Mutations in a minibinder designed against a bacterial dCTP deaminase

The target was a bacterial dUMP-forming dCTP deaminase, an enzyme of nucleotide metabolism. Its binding site comprised several strands, the surrounding loops and a short helical stretch, with both nonpolar and charged side chains.

Target sequence: MILSGKEIKKQVIKGSIAIDPFSDDQINPNSYNLRLHPDLLVYDNDVLDMREKNSASPLAIPENGLLLEPHKLYLGRTVERTSTDKYVPMLEGRSSVGRLGLFIHITAGFGDIGFDGFWTLEIFCVQPIRIYSGLEICQIFYHTIDGDFDLYRSKKYQSNKGVQPSMLYKDFEK

Starting binder, 70 residues with two helices at the interface: HGLSDDEQARLLEQYEMQRSSLLSMKRAVEAFLADNAGGLSEETRENAERLLAWVDARLEAVDRAYEAAR

Here is the predicted structure of the unmutated complex.
């Protein structure tokens, strides 16, 4: 089941969900909007090689906006730090943003219960788009977990997250 | 193979979540193309189709990695 926006706020007040900074203006009926931080990375090529570390260059969104290019992959992060010890966080793009031809993908390594941090966003556009820092670029949903056994297992895997997907890909390079 | 049962379960879960995110992105790009049919420049349509191809290639790679880890 998905938490309503009102329930997300209640859980933030209780401390079972942390969203920092938190604003009532970003609450949706069934989600919470997250804003784009001005710091980006841009990859030097259009295709990522999973077996090689791709080079990337820092890029800041200026006050008057940044024109994105359709052939580049941008990495961004959320303004908000989020955490939860009780719910499964899932991020998605917003339909209003997607209608402009701007799309996001989140790597699976940041979607687990007990994740505490800023979300890394892979950002794509299909046409030139000027973006601004603070854009409510995506939204976070919180899903309930069924069963006490599943909750205990999630906490166990959380404590072993030192073996992240990025670390595990190195084990497969042999 | 070299992963504990717990490590394997986490790896498979990460692949499933990555797959879910890619499918969500795929649906969003498909909706963009459908909502704007006939109104897109040729370049924008080609970029969207190339992005779909990229997503499909990533989905195939994730599915292959999932089966290899299972």
């Amino acid at each position: 089941m998905i938490l309503s926006g009102k329930e997300i706020k209640k859980q933030v007040i209780k401390g079972s969900i942390a969203i920092d900074p938190f604003s009532d203006d970003q609450i949706n009926p069934n989600s919470y909007n997250l804003r784009l931080h001005p710091d980006l990375l841009v990859y030097d090529n259009d295709v990522l090689d999973m077996r090689e570390k791709n080079s990337a260059s820092p890029l800041a969104i200026p006050e008057n906006g940044l024109l994105l290019e359709p052939h580049k992959l941008y990495l961004g992060r959320t303004v908000e730090r989020t955490s939860t010890d009780k719910y499964v966080p899932m991020l998605e793009g917003r339909s209003s943003v997607g209608r402009l031809g701007l799309f996001i993908h989140i790597t699976a390594g940041f979607g687990d219960i007990g994740f505490d941090g800023f979300w890394t966003l892979e950002i794509f556009c299909v046409q030139p788009i000027r973006i601004y820092s603070g854009l409510e670029i995506c939204q976070i949903f919180y899903h309930t977990i069924d069963g006490d056994f599943d909750l205990y297992r999630s906490k166990k895997y959380q404590s072993n997250k030192g073996v992240q997907p990025s670390m595990l890909y190195k084990d497969f390079e042999k | 193979h070299g992963l504990s049962d717990d490590e394997q379960a986490r790896l498979l879960e990460q692949y499933e979540m990555q797959r879910s995110s890619l499918l969500s992105m795929k649906r969003a790009v498909e909706a963009f193309l459908a909502d704007n049919a006939g109104g897109l420049s040729e370049e924008t349509r080609e970029n969207a189709e190339r992005l779909l191809a990229w997503v499909d290639a990533r989905l195939e790679a994730v599915d292959r990695a999932y089966e290899a880890a299972r």

All structures and outcomes were computed, and none was confirmed by experiment. Each trial mutated the baseline, meaning the best binder up to that point.

Trial 1 combined R10Y and F32N in the first helix. R10 had packed on target Y157, and F32 on target R99, G101, F103 and V126. With both in place, predicted binding was far weaker than for the baseline. No reliable pose emerged. Replacing a well-packed ring with a small amide was a plausible cause, although the two mutations were not separated.

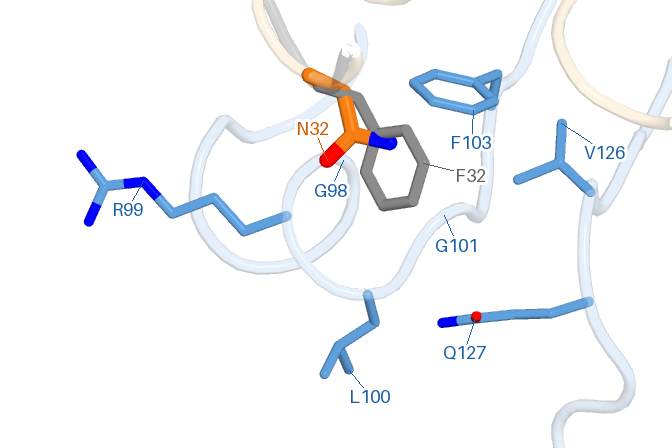
F32N overlaid on the earlier pose near target R99, F103 and V126, with the old side chain gray, the new one orange and target residues blue. In every panel, a dashed line is a polar contact in that particular model; a bond that most other predictions lack is treated as absent in the text.

Trial 2 paired A28L in the first helix with N47S in the second. A28 had touched target F103, while N47 packed on target V126 and hydrogen-bonded to its backbone. The variant was predicted to lose much of its affinity. The binder shifted, L28 additionally reached target G93 and S95, and S47 made no hydrogen bond. Either added bulk or the missing bond could have been responsible.

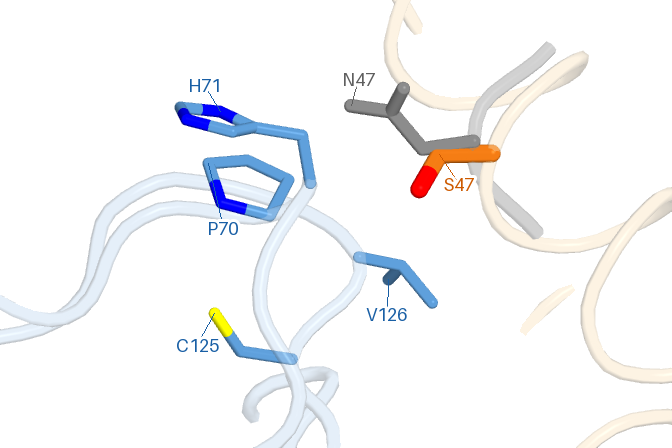
N47S beside target P70, H71 and V126.

Trial 3 introduced M17Q in the first helix, where methionine had only grazed target M90, A108 and G111. Predicted binding improved, and the variant became the baseline. Q17 lightly touched target V88 and M90. Elsewhere, binder R50 gained a salt bridge to target D46, and binder W54 a hydrogen bond to the backbone of target V47. A polar side chain may have suited this loosely packed position.

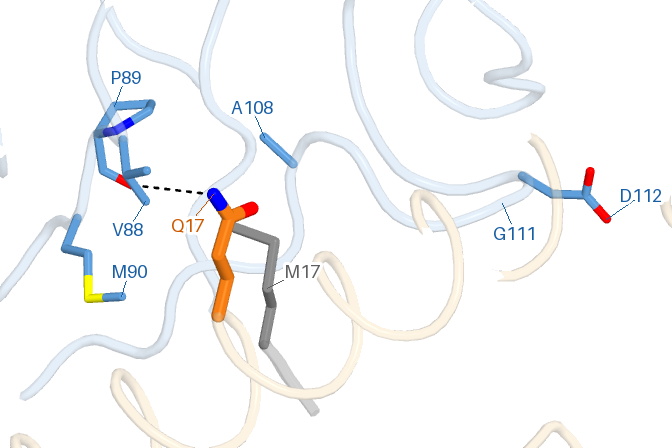
M17Q near target V88, P89 and M90.

Trial 4 tested L22F, at a first-helix leucine resting on target H105. The complex was expected to form less readily. F22 still met H105 and binder W54 gained packing on target V47, but binder S21 lost its hydrogen bond to H105. The larger ring may have disturbed that neighboring bond.

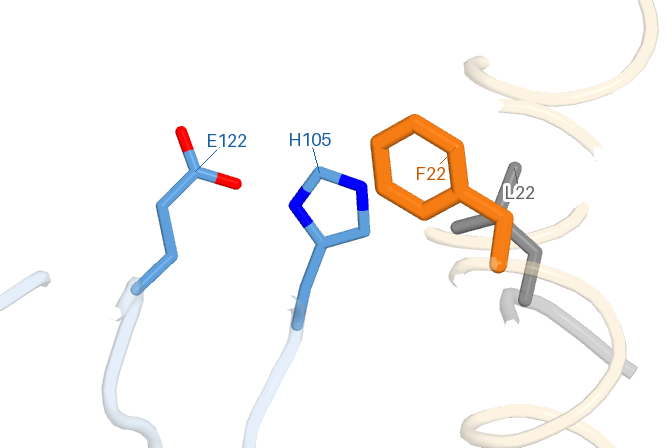
L22F beside target H105 and E122.

Trial 5 combined E7Y and E43K, one in each helix; neither glutamate had a persistent target contact. Binding, as modelled, was sharply reduced. Neither new residue engaged the target, and binder W54 lost its backbone hydrogen bond to target V47. The contacts did not explain so large an effect.

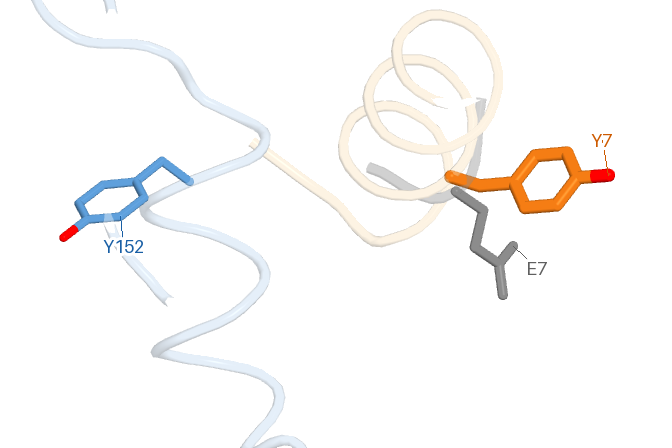
E7Y with target Y152.

Trial 6 paired L11R and S21F in the first helix. L11 had made no lasting contact, whereas S21 hydrogen-bonded to target H105 and the backbone of I106. The pair greatly weakened the predicted interaction. F21 packed on both residues without either bond, and R11 brushed target K174. The binder moved, and its F32 and T44 lost contact with target R99 and Q127, respectively. A ring probably fitted poorly in the serine's place, though R11 may have contributed.

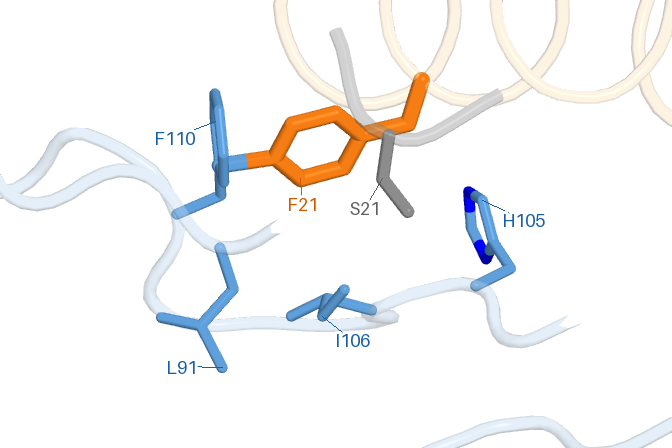
S21F near target H105, I106 and F110.

Trial 7 introduced D6R early in the first helix, where aspartate had packed on target Y152. With arginine in place, computed binding was weaker than for the baseline. R6 kept the same contact, so packing offered no explanation; a positive charge may have been unwelcome near target R153 and K155.

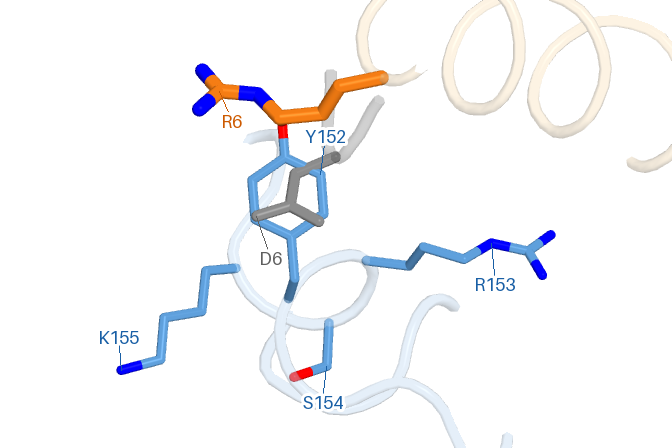
D6R near target Y152, R153 and K155.

Trial 8 tested E7L, at a glutamate with no regular target partner. The variant was predicted to keep about the same affinity, and the baseline was retained. L7 likewise stayed clear of the target, consistent with a position outside the interface.

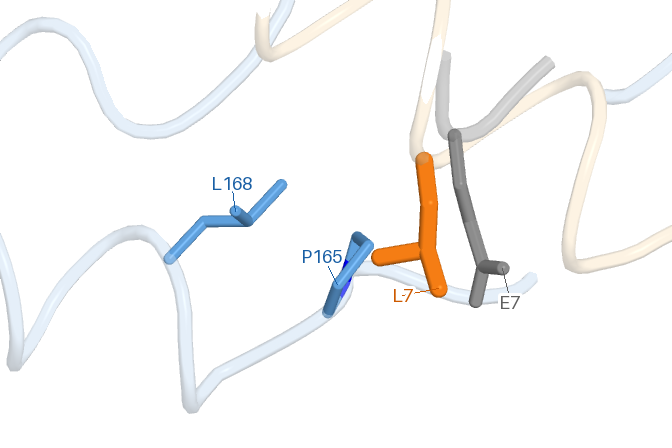
E7L with target P165 and L168, the old binder overlaid on the new pose.

Trial 9 combined L22I and N47S, at the residues that packed on target H105 and hydrogen-bonded to target V126, respectively. Predicted binding worsened greatly. Both kept their packing, but S47 again lacked the hydrogen bond. Binder Q14 gained a bond to target D112, while binder R50 and W54 lost their links to target D46 and V47. Suspicion fell on N47S, shared with trial 2, but it was never tested alone.

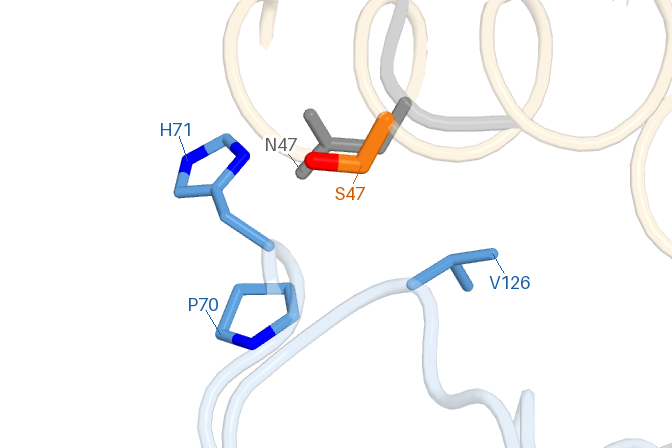
N47S with target P70, H71 and V126.

Trial 10 introduced F32E, replacing the ring that lay against target R99, G101, F103 and V126. The complex was expected to form far less readily, and no dependable pose was obtained. As in trial 1, a polar residue apparently could not replace the nonpolar packing, even with a charge complementary to R99.

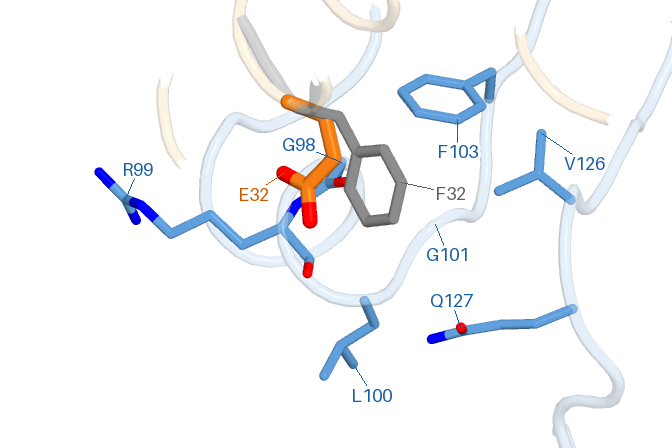
F32E overlaid on the earlier pose near target R99, F103 and V126.

Trial 11 tested L51M in the second helix, where leucine had packed on target L48, F103 and F124. Modelled binding was strongly reduced. M51 exchanged L48 for target V126, the binder shifted, and the polar links from binder R50 and W54 to target D46 and V47 disappeared. Leucine's branched shape seemed to matter as well as its hydrophobicity.

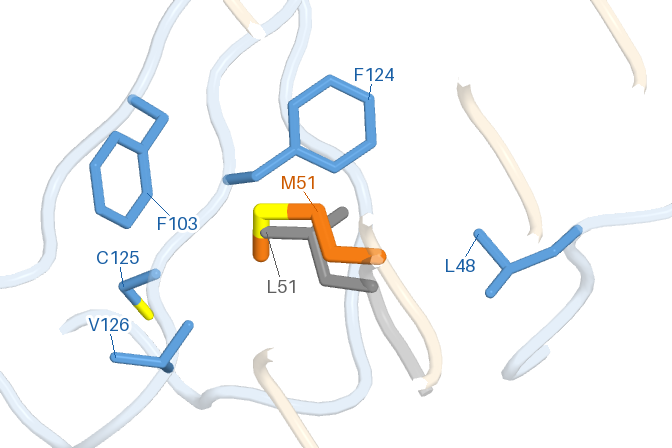
L51M among target L48, F103, F124 and V126.

Trial 12 introduced N47V, replacing the amide bonded to the backbone of target V126. This greatly weakened the predicted interaction. The valine packed on target P70 and V126 but could not hydrogen-bond through its side chain, and bonds from binder S21 and T44 to target H105 and Q127 also vanished. Together with the serine variants, this suggested that asparagine's reach and polarity helped position the helix.

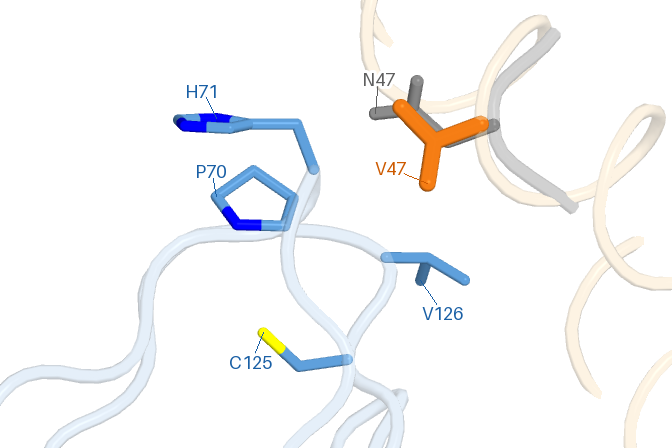
N47V beside target P70, H71 and V126.

Trial 13 tested R50W in the second helix, where arginine had formed a salt bridge with target D46 and packed on target L48. With tryptophan in place, predicted binding was far weaker. W50 instead met target H71 and F124, the pose changed, and binder W54 lost contact with target V47 and L48. The new packing apparently did not compensate for the lost charge pair.

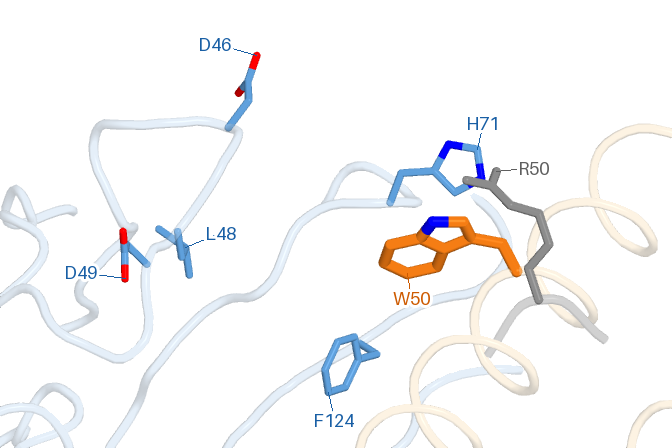
R50W near target D46, L48, H71 and F124.

Trial 14 combined Q18E and A28N in the first helix, whose original residues had packed on target F110 and F103, respectively. The variant was predicted to gain affinity and became the baseline. E18 hydrogen-bonded to target H105, while N28 kept F103 and bonded to the backbone of target G93. Binder R27 gained a salt bridge to target E92 and binder R58 a bond to H105, although binder W54 lost its bond to target V47. The added polar contacts probably helped, but neither mutation could be credited alone.

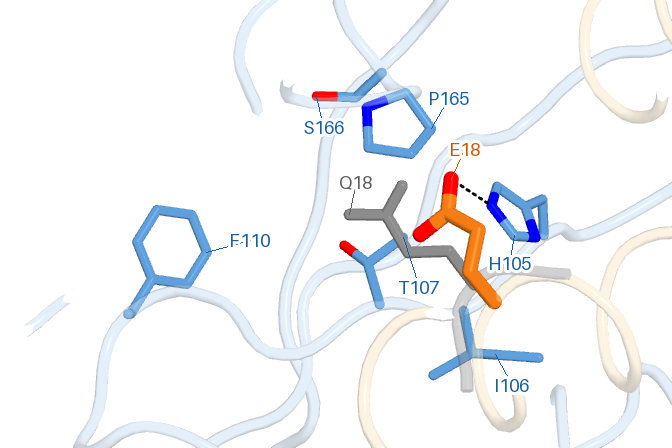
Q18E near target H105, I106 and F110.

Trial 15 paired E7V with L51K. E7 had grazed target N160, and L51 had packed on target L48, F103 and F124. Predicted binding worsened greatly, leaving no credible pose. Placing a charge in that hydrophobic cluster was the likelier cause, given the earlier sensitivity of position 51 and tolerance of E7L.

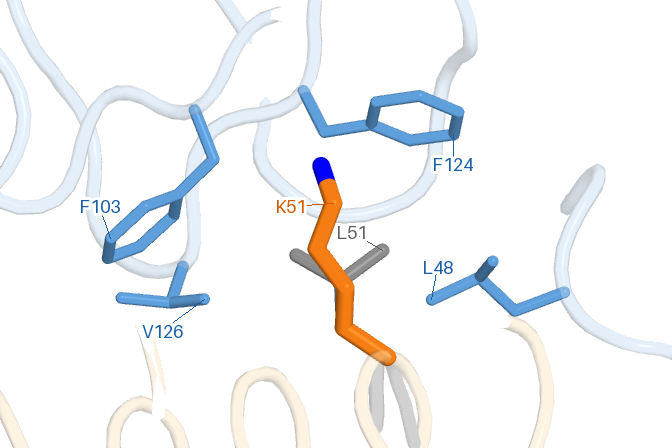
L51K overlaid on the earlier pose among target L48, F103 and F124.

Trial 16 combined E7H and S20I in the first helix, where the old residues had lightly touched target N160 and M90, respectively. The complex was expected to form less readily. H7 made no stable contact and I20 still only skimmed M90. The binder shifted, its Q17 lost target P89 and M90, and its E13 approached the like-charged target D112. That displacement may explain the loss, but could not be assigned to either mutation.

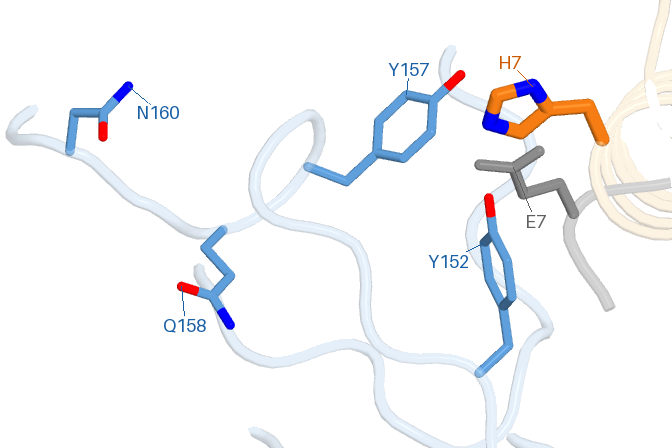
E7H with target Y152, Y157 and N160.

The best design was that of trial 14, carrying M17Q, Q18E and A28N. Its interface was modelled with confidence, and its predicted binding far exceeded that of the starting binder.

Final sequence: HGLSDDEQARLLEQYEQERSSLLSMKRNVEAFLADNAGGLSEETRENAERLLAWVDARLEAVDRAYEAAR

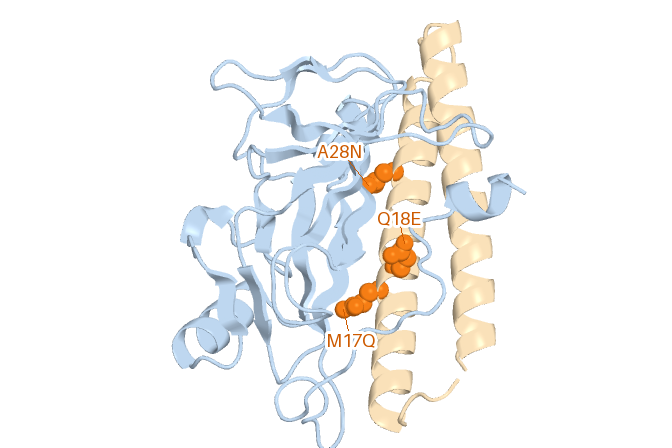
The final complex, with the target pale blue, the binder pale orange and side chains differing from the start as orange spheres.

Overall, the predictions favored a hydrophobic core over target F103, F124 and V126, with an aromatic ring at binder position 32 and leucine at 51, supported by the untested binder residues M25, V29 and W54. Around it, they favored precisely placed polar groups on the binder: N47 at the backbone of target V126, S21 at target H105 and I106, R50 opposite target D46, and Q17 at the backbone of target P89. Binder E18 and N28 were favored as a pair, reaching target H105 and G93. Leucine was preferred at binder position 22, and aspartate at 6, where it ultimately paired with target K155. The predictions argued against charged or polar residues in the core, reshaping its leucine, and trading hydrogen bonds or salt bridges for bulkier nonpolar contacts.